User: The target is a YlbF family regulator from Bacillota: MNSIIEKAEELGMAILNSEEYKAFSEAQDKLDANPEAQKLIQAFQNKQSSLHQAHHSGQEIQQEEVDELKDLQKDMLGNEIIKDYVVAKQKTEKLITSVNQVLSRTVGESLGIGGSSGGCSGGCC

The starting minibinder is: SSAVQIKYIAYYYFSQQLQLLLFGGSGSADEVEELLEEAKEAVEDAAEELESDDYSEDASKDEIKEWFEEMEDFLKEFMKDIDDD

Co-folded model of the target and the binder:
């Protein structure tokens, strides 16, 4: 039915026009425009992946790798552009999770639309 | 050597939790708190194994504790920023 598709489009537009999504889009743009922030994220992810590979291969983890990881985490967490991105992303995902919980409550879990079952703020359940 | 590796594995678990928070799939503040508690329990279990082996490494325990406190403080402050506004 075209009516159902139209309502889905209206919901999508409401999410895109939300304050949460606008802040996420702005933070994404700032991150994409900042090579220093991108380098920090890449360096952290590469080091974490190296330690992941060593751990799951049964190899000994070296002190040098751990020291680099600690420095990279400190540098990355101190970057305001990265912090703003993560905060905005989490707020947007919280919004989307709330929408999915409403759909799950209305349509039912058997369709696989909802995320994790969970607590509700404000006395839901 | 074994005690040192347990310490390094604890740092790896904390970095994994941080990567999931920053770049993983969607999660709520409650899910992040559960992951933090699981990481805290893993670190405490590792510390108990260090003591039971008669292998005392006070510097290793202090470093793990300091790292855990820094991660916990960051995640708690970060979760407050998400819940505000």
């Amino acid at each position: 039915m075209n009516s159902i598709i139209e309502k889905a489009e209206e919901l999508g537009m409401a999410i895109l026009n939300s304050e949460e999504y606008k802040a996420f889009s702005e933070a994404q743009d700032k991150l994409d425009a900042n090579p220093e922030a991108q380098k920090l994220i890449q360096a952290f992810q590469n080091k974490q992946s190296s330690l992941h590979q060593a751990h799951h291969s049964g190899q000994e983890i070296q002190q040098e790798e751990v020291d680099e990881l600690k420095d990279l985490q400190k540098d990355m967490l101190g970057n305001e552009i990265i912090k703003d991105y993560v905060v905005a992303k989490q707020k947007t995902e919280k919004l989307i999770t709330s929408v999915n919980q409403v759909l799950s409550r209305t349509v039912g879990e058997s369709l696989g639309i909802g995320g994790s079952s969970g607590g509700c703020s404000g006395g839901c359940c | 050597s074994s005690a040192v590796q347990i310490k390094y594995i604890a740092y790896y678990y904390f970095s994994q939790q941080l990567q999931l928070l920053l770049f993983g799939g969607s999660g709520s503040a409650d899910e992040v708190e559960e992951l933090l508690e699981e990481a805290k329990e893993a670190v405490e279990d590792a510390a108990e194994e260090l003591e039971s082996d008669d292998y005392s490494e006070d510097a290793s325990k202090d470093e793990i504790k300091e790292w855990f406190e820094e991660m916990e403080d960051f995640l708690k402050e970060f979760m407050k920023d998400i819940d505000d506004d």

Expert: All structures and binding outcomes here are computed rather than measured.

User: The first trial puts glutamate in place of the binder's Phe78, which rests against the target's Val86 from helix 3. True or false: compared with the template, our best design so far, this changes predicted binding very little.

Expert: False; predicted binding deteriorates, and no reliable pose emerges. A charged carboxylate is probably a poor partner for the nonpolar valine.

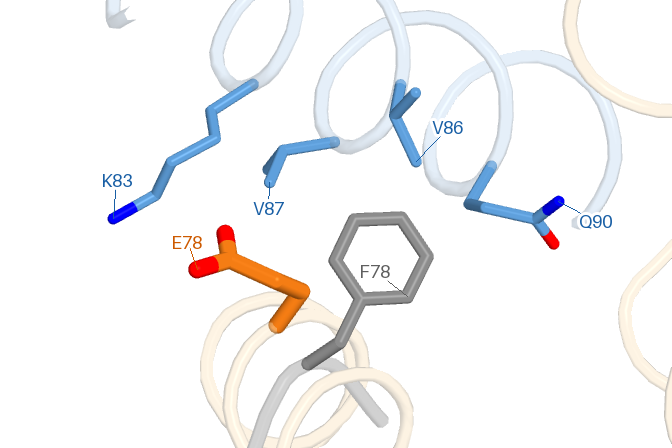
Glutamate in place of Phe78 near the target's Lys83, Val86 and Val87, with the old side chain gray, the new one orange and target residues blue. Only one of the repeated predictions is pictured each time, with dashes for its possible hydrogen bonds; a bond that most other predictions lack is treated as absent in the text.

User: Next come valine in place of Tyr12, tyrosine in place of Phe23 and isoleucine in place of Phe78. Tyr12 touches the target's Leu51, His52 and His55, hydrogen-bonding to His52; Phe23 touches its Ile41 and Met76. Would this variant hurt the binder's grip?

Expert: Yes, it is expected to weaken binding, and its placement is uncertain. Valine cannot make Tyr12's side-chain hydrogen bond, but any of the substitutions could be responsible.

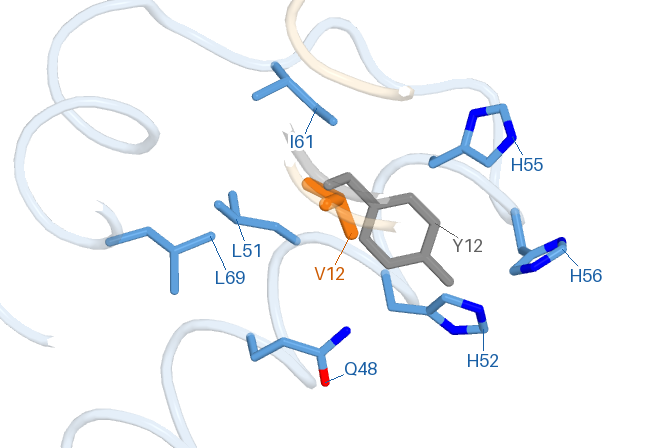
Valine in place of Tyr12, near the target's Leu51, His52 and His55.

User: Should we avoid combining valine in place of Tyr8, leucine in place of Gly24 and threonine in place of Phe74? Tyr8 lies against the target's Ile61, Gln62, Gln63 and Val66, Gly24's backbone hydrogen-bonds to its Lys89, and Phe74 meets its Leu77.

Expert: Yes, predicted binding drops, with no dependable pose. Shrinking the aromatics may cost packing, and leucine may strain the loop, though these effects cannot be separated.

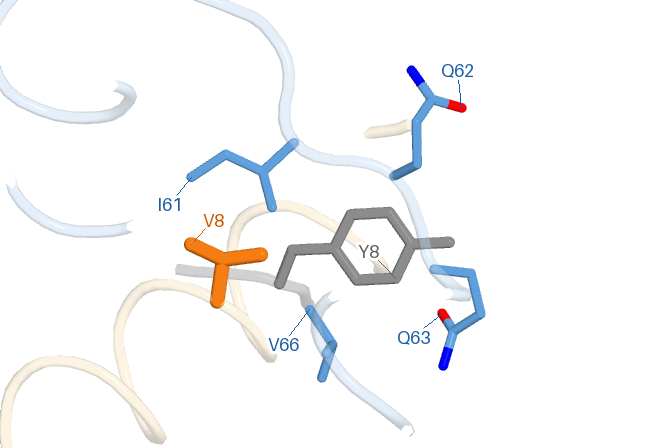
Valine in place of Tyr8, beside the target's Ile61, Gln62, Gln63 and Val66.

User: Consider glutamine in place of Leu22, methionine in place of Gly25 and threonine in place of Asp81. On the target, Leu22 contacts Met76 and Val86, Gly25 grazes Lys89 and Glu93, and Asp81 touches Val87 and forms a salt bridge with Lys83. Should this variant bind worse?

Expert: Yes, worse than the template in the prediction, and without a convincing pose. Making a hydrophobic contact polar and removing a charge pair are both plausible causes.

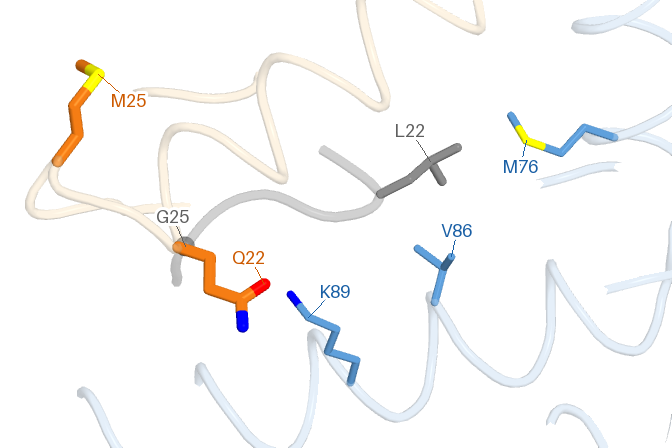
Glutamine in place of Leu22 and methionine in place of Gly25, overlaid on the template's pose near the target's Met76, Val86 and Lys89.

User: Gln19, in helix 1, leans on the target's Phe44 and Gln48. Identify the impact of alanine in place of Gln19.

Expert: Predicted binding strength decreases, and the pose becomes unreliable. Alanine is probably too short to cover Phe44.

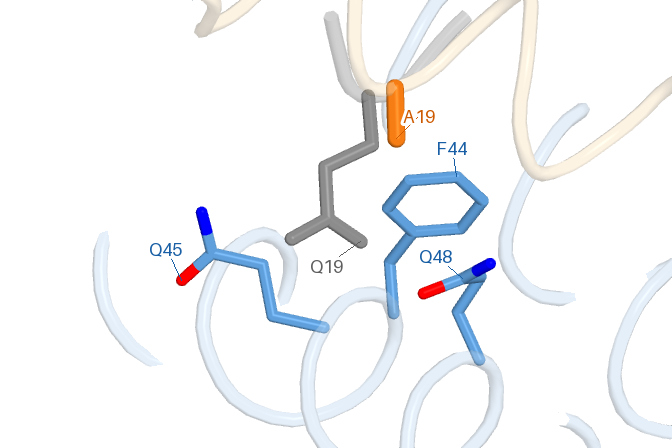
Alanine in place of Gln19, near the target's Phe44, Gln45 and Gln48.

User: The terminal Ser1 only brushes the target's Glu60. Can you tell me whether tyrosine in place of Ser1 improves or worsens binding?

Expert: It is predicted to worsen it, leaving no trustworthy pose. So marginal a contact does not explain the result.

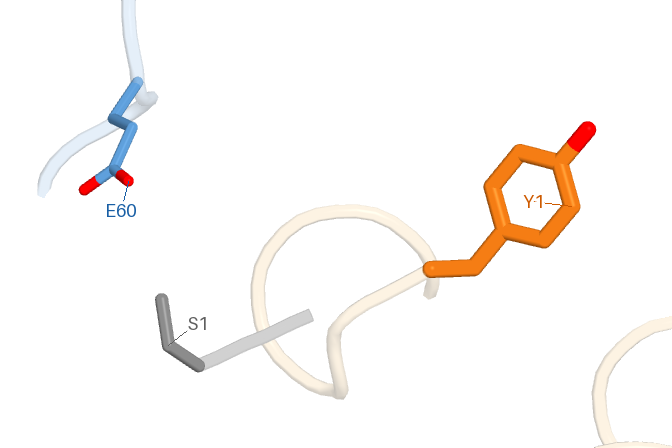
Tyrosine in place of Ser1, overlaid on the template's pose near the target's Glu60.

User: Now take phenylalanine in place of Tyr8, histidine in place of Tyr13 and methionine in place of Ser15. Tyr8 contacts the target around Ile61, Tyr13 skims its His55, and Ser15 sits against its Phe44 and Leu69. True or false: predicted binding changes very little.

Expert: False; it deteriorates, and the model cannot place the binder with confidence. Methionine may crowd the target, but the aromatic substitutions could matter as much.

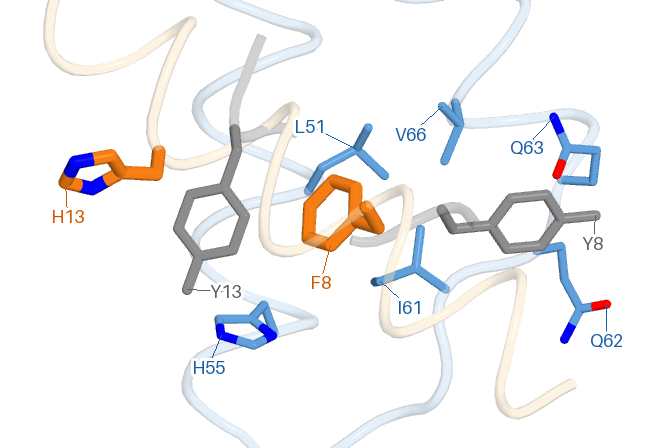
Phenylalanine in place of Tyr8 and histidine in place of Tyr13, near the target's Leu51, His55 and Ile61.

User: Ser26, in the loop after helix 1, lightly touches the target's Glu93. Would leucine in place of Ser26 hurt the grip?

Expert: No, predicted binding holds about steady. Leucine packs against the target's Glu93 and Ile96. Elsewhere, Tyr8 gains a hydrogen bond to the target's Leu51 backbone, Leu18 reaches its Met76, and Asp85 pairs with its Lys91. Extra contacts need not mean a better design, and the template stays.

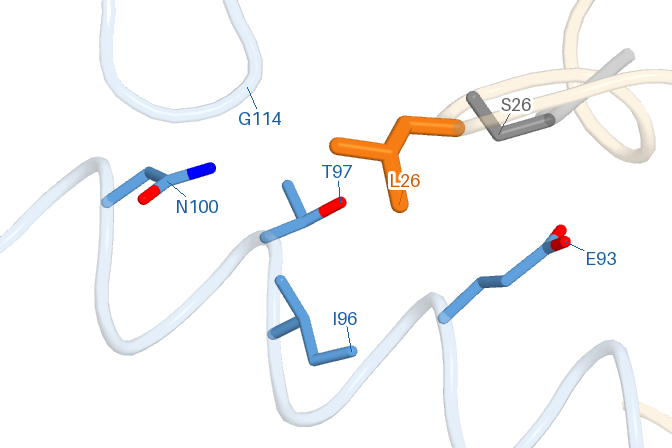
Leucine in place of Ser26, near the target's Glu93, Ile96 and Thr97.

User: Leu18 nestles against the target's Phe44, Gln73 and Leu77. Should alanine in place of Leu18 be avoided?

Expert: Yes, computed binding drops, and no clear pose remains. A methyl group probably leaves this largely hydrophobic patch underfilled.

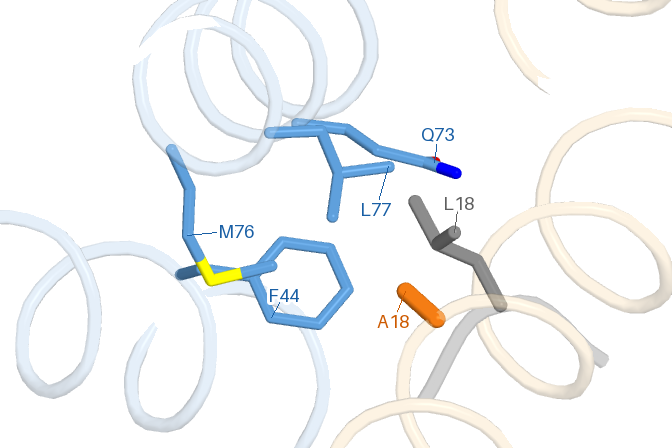
Alanine in place of Leu18, facing the target's Phe44, Gln73, Met76 and Leu77.

User: Gly24 reaches the target's Lys89 through its backbone. Should a variant with serine in place of Gly24 bind worse than the template?

Expert: Yes, it is predicted to be worse, with an uncertain pose. Serine has the same backbone groups, so the loop may need a bend that glycine adopts more easily. That would also fit the earlier leucine variant.

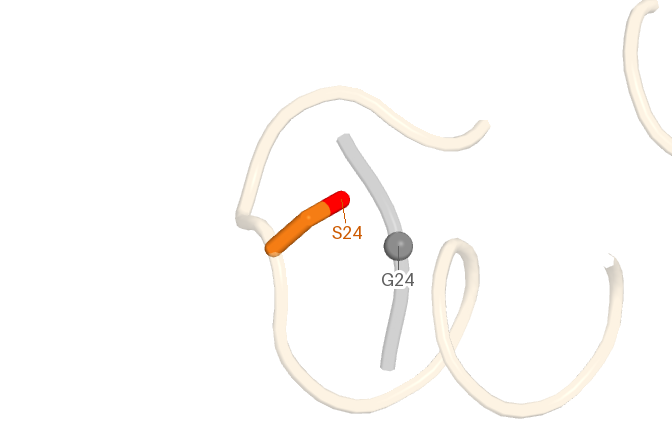
Serine in place of Gly24, with no target residue close enough to be drawn.

User: Identify the impact of glycine in place of Ser15, the helix 1 residue against the target's Phe44 and Leu69.

Expert: Predicted binding strength increases, and this becomes the template. Glycine only grazes the target's Phe44, Gln48 and Gln73, while Tyr8 hydrogen-bonds to its Leu51 backbone and Leu18 reaches its Met76. Removing the side chain may let the helix settle better, consistent with the earlier methionine variant. Those gains also appeared with leucine at 26, however, so they are not the whole explanation.

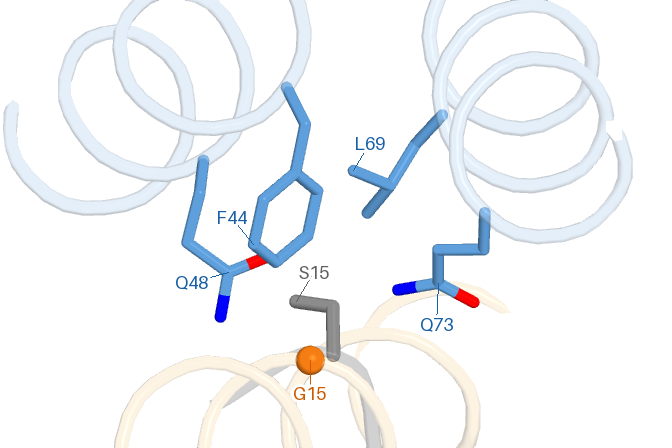
Glycine in place of Ser15, near the target's Phe44, Gln48, Leu69 and Gln73.

User: What about alanine in place of Leu21, tyrosine in place of Asp81 and threonine in place of Asp85? Leu21 now packs against the target's Val86 and Gln90, its backbone bonding to Gln90. Asp81's backbone bonds to the target's Lys91, which Asp85 brushes. Does binding improve or worsen?

Expert: It worsens in the prediction. Ala21 merely skims the target's Lys89. Tyr81 touches the target's Lys83 and Val87 and hydrogen-bonds to its Asp84, while Thr85 meets its Val87 and Lys91. Contacts also shift elsewhere, with Trp67 leaving the target's Lys70. Losing Leu21's packing may outweigh the gains, though it is not tested alone.

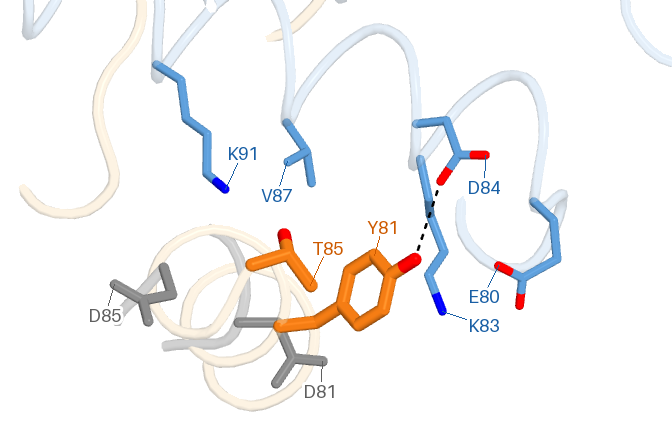
Tyrosine in place of Asp81 and threonine in place of Asp85, with the old binder overlaid on the new pose, near the target's Lys83, Asp84, Val87 and Lys91.

User: Next are leucine in place of Phe23, serine in place of Ala29 and glutamate in place of Asp85. On the target, Phe23 covers Ile41 and Gln45, Ala29's backbone bonds to Gln90, and Asp85 brushes Lys91. True or false: predicted binding changes very little.

Expert: False; it deteriorates. Leu23 hardly reaches the target's Gln45, Ser29 and Glu85 make no lasting contact, and Gly24 loses its bond to the target's Lys89. The ring may help anchor the adjoining loop, but the cause is not isolated.

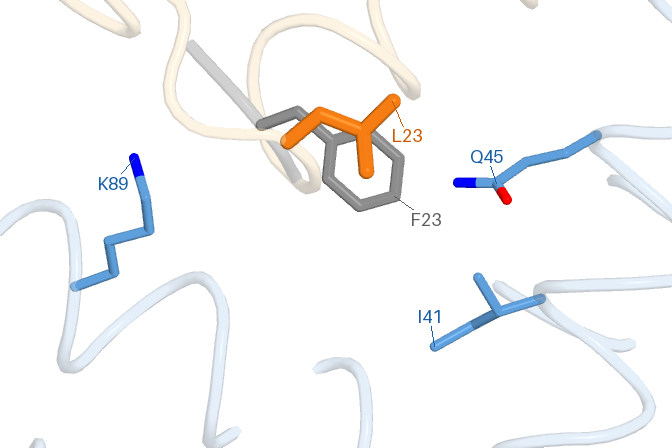
Leucine in place of Phe23, near the target's Ile41, Gln45 and Lys89.

User: Would aspartate in place of Ser1, arginine in place of Gln19 and methionine in place of Leu22 hurt the grip? The originals respectively graze the target's Glu60, contact its Phe44, and touch its Met76 and Val86.

Expert: No, binding is expected to hold about steady, so the template stays. Each newcomer keeps the same partners. Arginine probably supplies the reach that alanine lacks, and methionine preserves a hydrophobic contact.

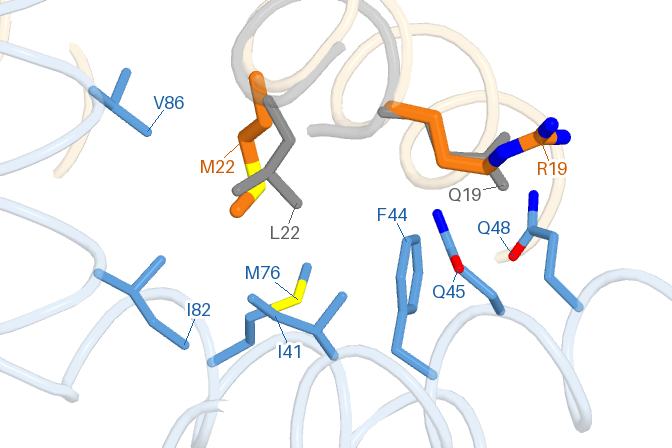
Methionine in place of Leu22 and arginine in place of Gln19, near the target's Phe44, Met76 and Val86.

User: In this template, Ser26 hydrogen-bonds to the target's Thr97. Should glycine in place of Ser26 be avoided?

Expert: Not necessarily; it is predicted to be neutral, and the template is unchanged. Glycine only brushes the target's Glu93 and Thr97, suggesting that the hydrogen bond contributes little.

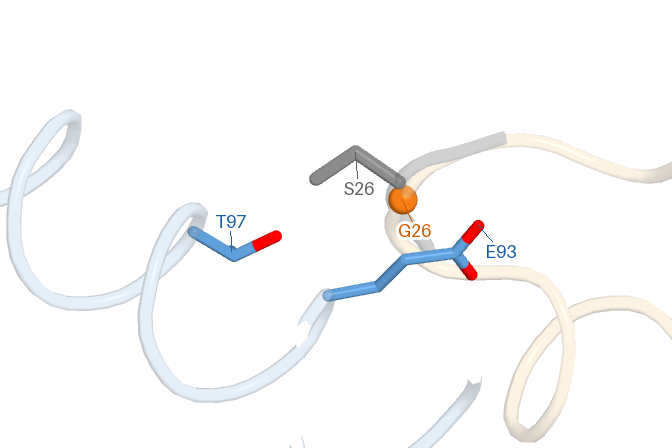
Glycine in place of Ser26, near the target's Glu93 and Thr97.

User: Suppose glycine in place of Ser26 comes with arginine in place of Lys40 and tyrosine in place of Phe78. Lys40, in helix 2, has no stable target contact; Phe78 touches the target's Lys83, Val86 and Val87. Should this variant bind worse?

Expert: No, it is predicted to bind far better, and all three substitutions enter the template. Tyr78 packs against the target's Leu77, Lys83 and Val86 and hydrogen-bonds to the Leu77 backbone. Val4, Leu21 and Ala29 gain contacts, while Leu22 leaves the target's Val86. Gly26 and Arg40 make no lasting contact. Tyrosine, which keeps the ring and adds a hydroxyl, is the likeliest contributor, but it is not tested alone.

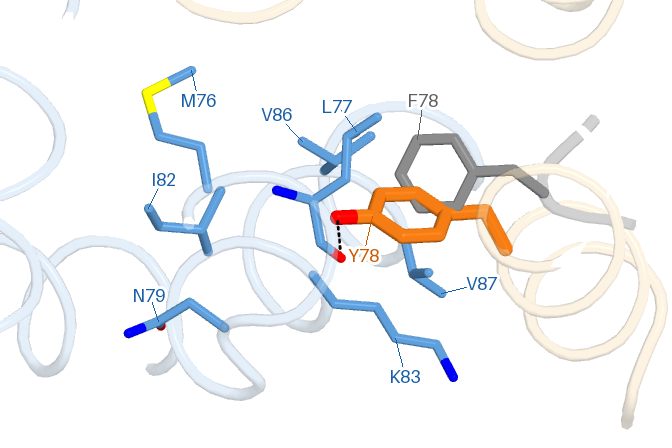
Tyrosine in place of Phe78, near the target's Leu77, Lys83 and Val86.

User: Identify the impact of serine in place of Gly27, asparagine in place of Asp81 and arginine in place of Asp84. On the target, Gly27 skims Glu93; Asp81 pairs with Lys83, touches Val87 and bonds through its backbone to Lys91; and Asp84 grazes Lys91.

Expert: Predicted binding strength decreases sharply. Ser27 gains a backbone bond to the target's Gln90, but Asn81 keeps only its Val87 contact and Arg84 has no steady partner. Leu21 and Glu31 lose their links to the target's Lys89, and Ala29 leaves its Lys94. Removing negative charge beside so many lysines plausibly hurts, although the loop substitution may contribute.

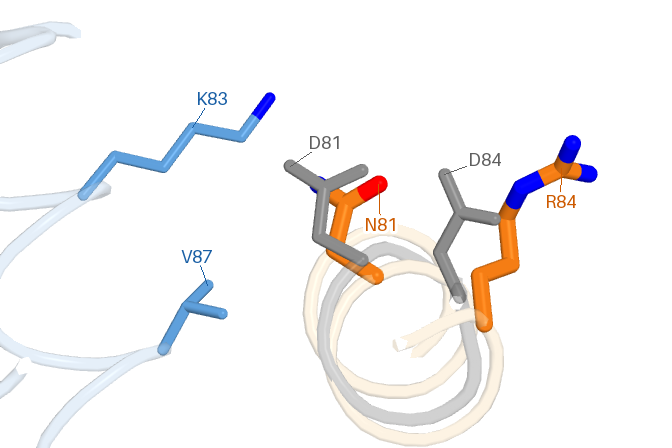
Asparagine in place of Asp81 and arginine in place of Asp84, near the target's Lys83 and Val87.

User: Which design is best overall?

Expert: The one carrying Gly15, Gly26, Arg40 and Tyr78, which has a confident modelled interface and is predicted to bind far better than the start: SSAVQIKYIAYYYFGQQLQLLLFGGGGSADEVEELLEEAREAVEDAAEELESDDYSEDASKDEIKEWFEEMEDFLKEYMKDIDDD

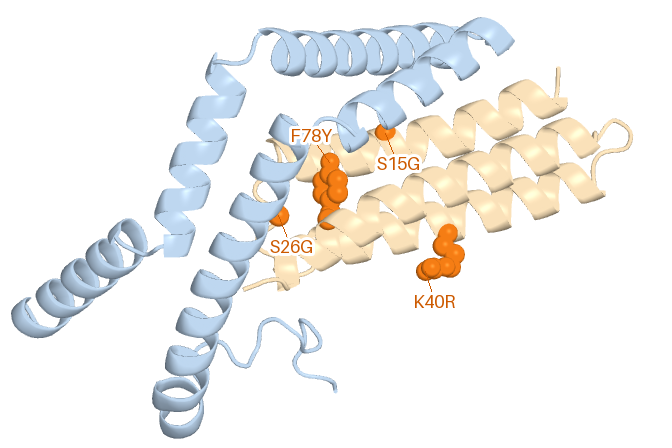
The final complex, with the target pale blue, the binder pale orange and side chains that differ from the start as orange spheres.

User: What does this target want from a binder?

Expert: The predictions favor a helix 1 with aromatics at 8 and 12 against the target's Leu51, His52 and His55, minimal bulk at 15, and a long side chain at 19 over its Phe44. Hydrophobic residues at 18, 21, 22 and 23 cover the target's Ile41, Phe44, Met76 and Val86, followed by glycine at 24. Helix 3 does best with aromatics at 74 and 78 near the target's Leu77, particularly tyrosine at 78, and acidic residues at 81 and 83 facing its Lys83 and Lys94. Position 26 is tolerant.

Single substitutions argue against alanine at 18 or 19, serine at 24, glutamate at 78 and tyrosine at 1. Shrinking the other interface aromatics or stripping charge from the acidic tail also looks unfavorable, though that evidence comes only from combined substitutions.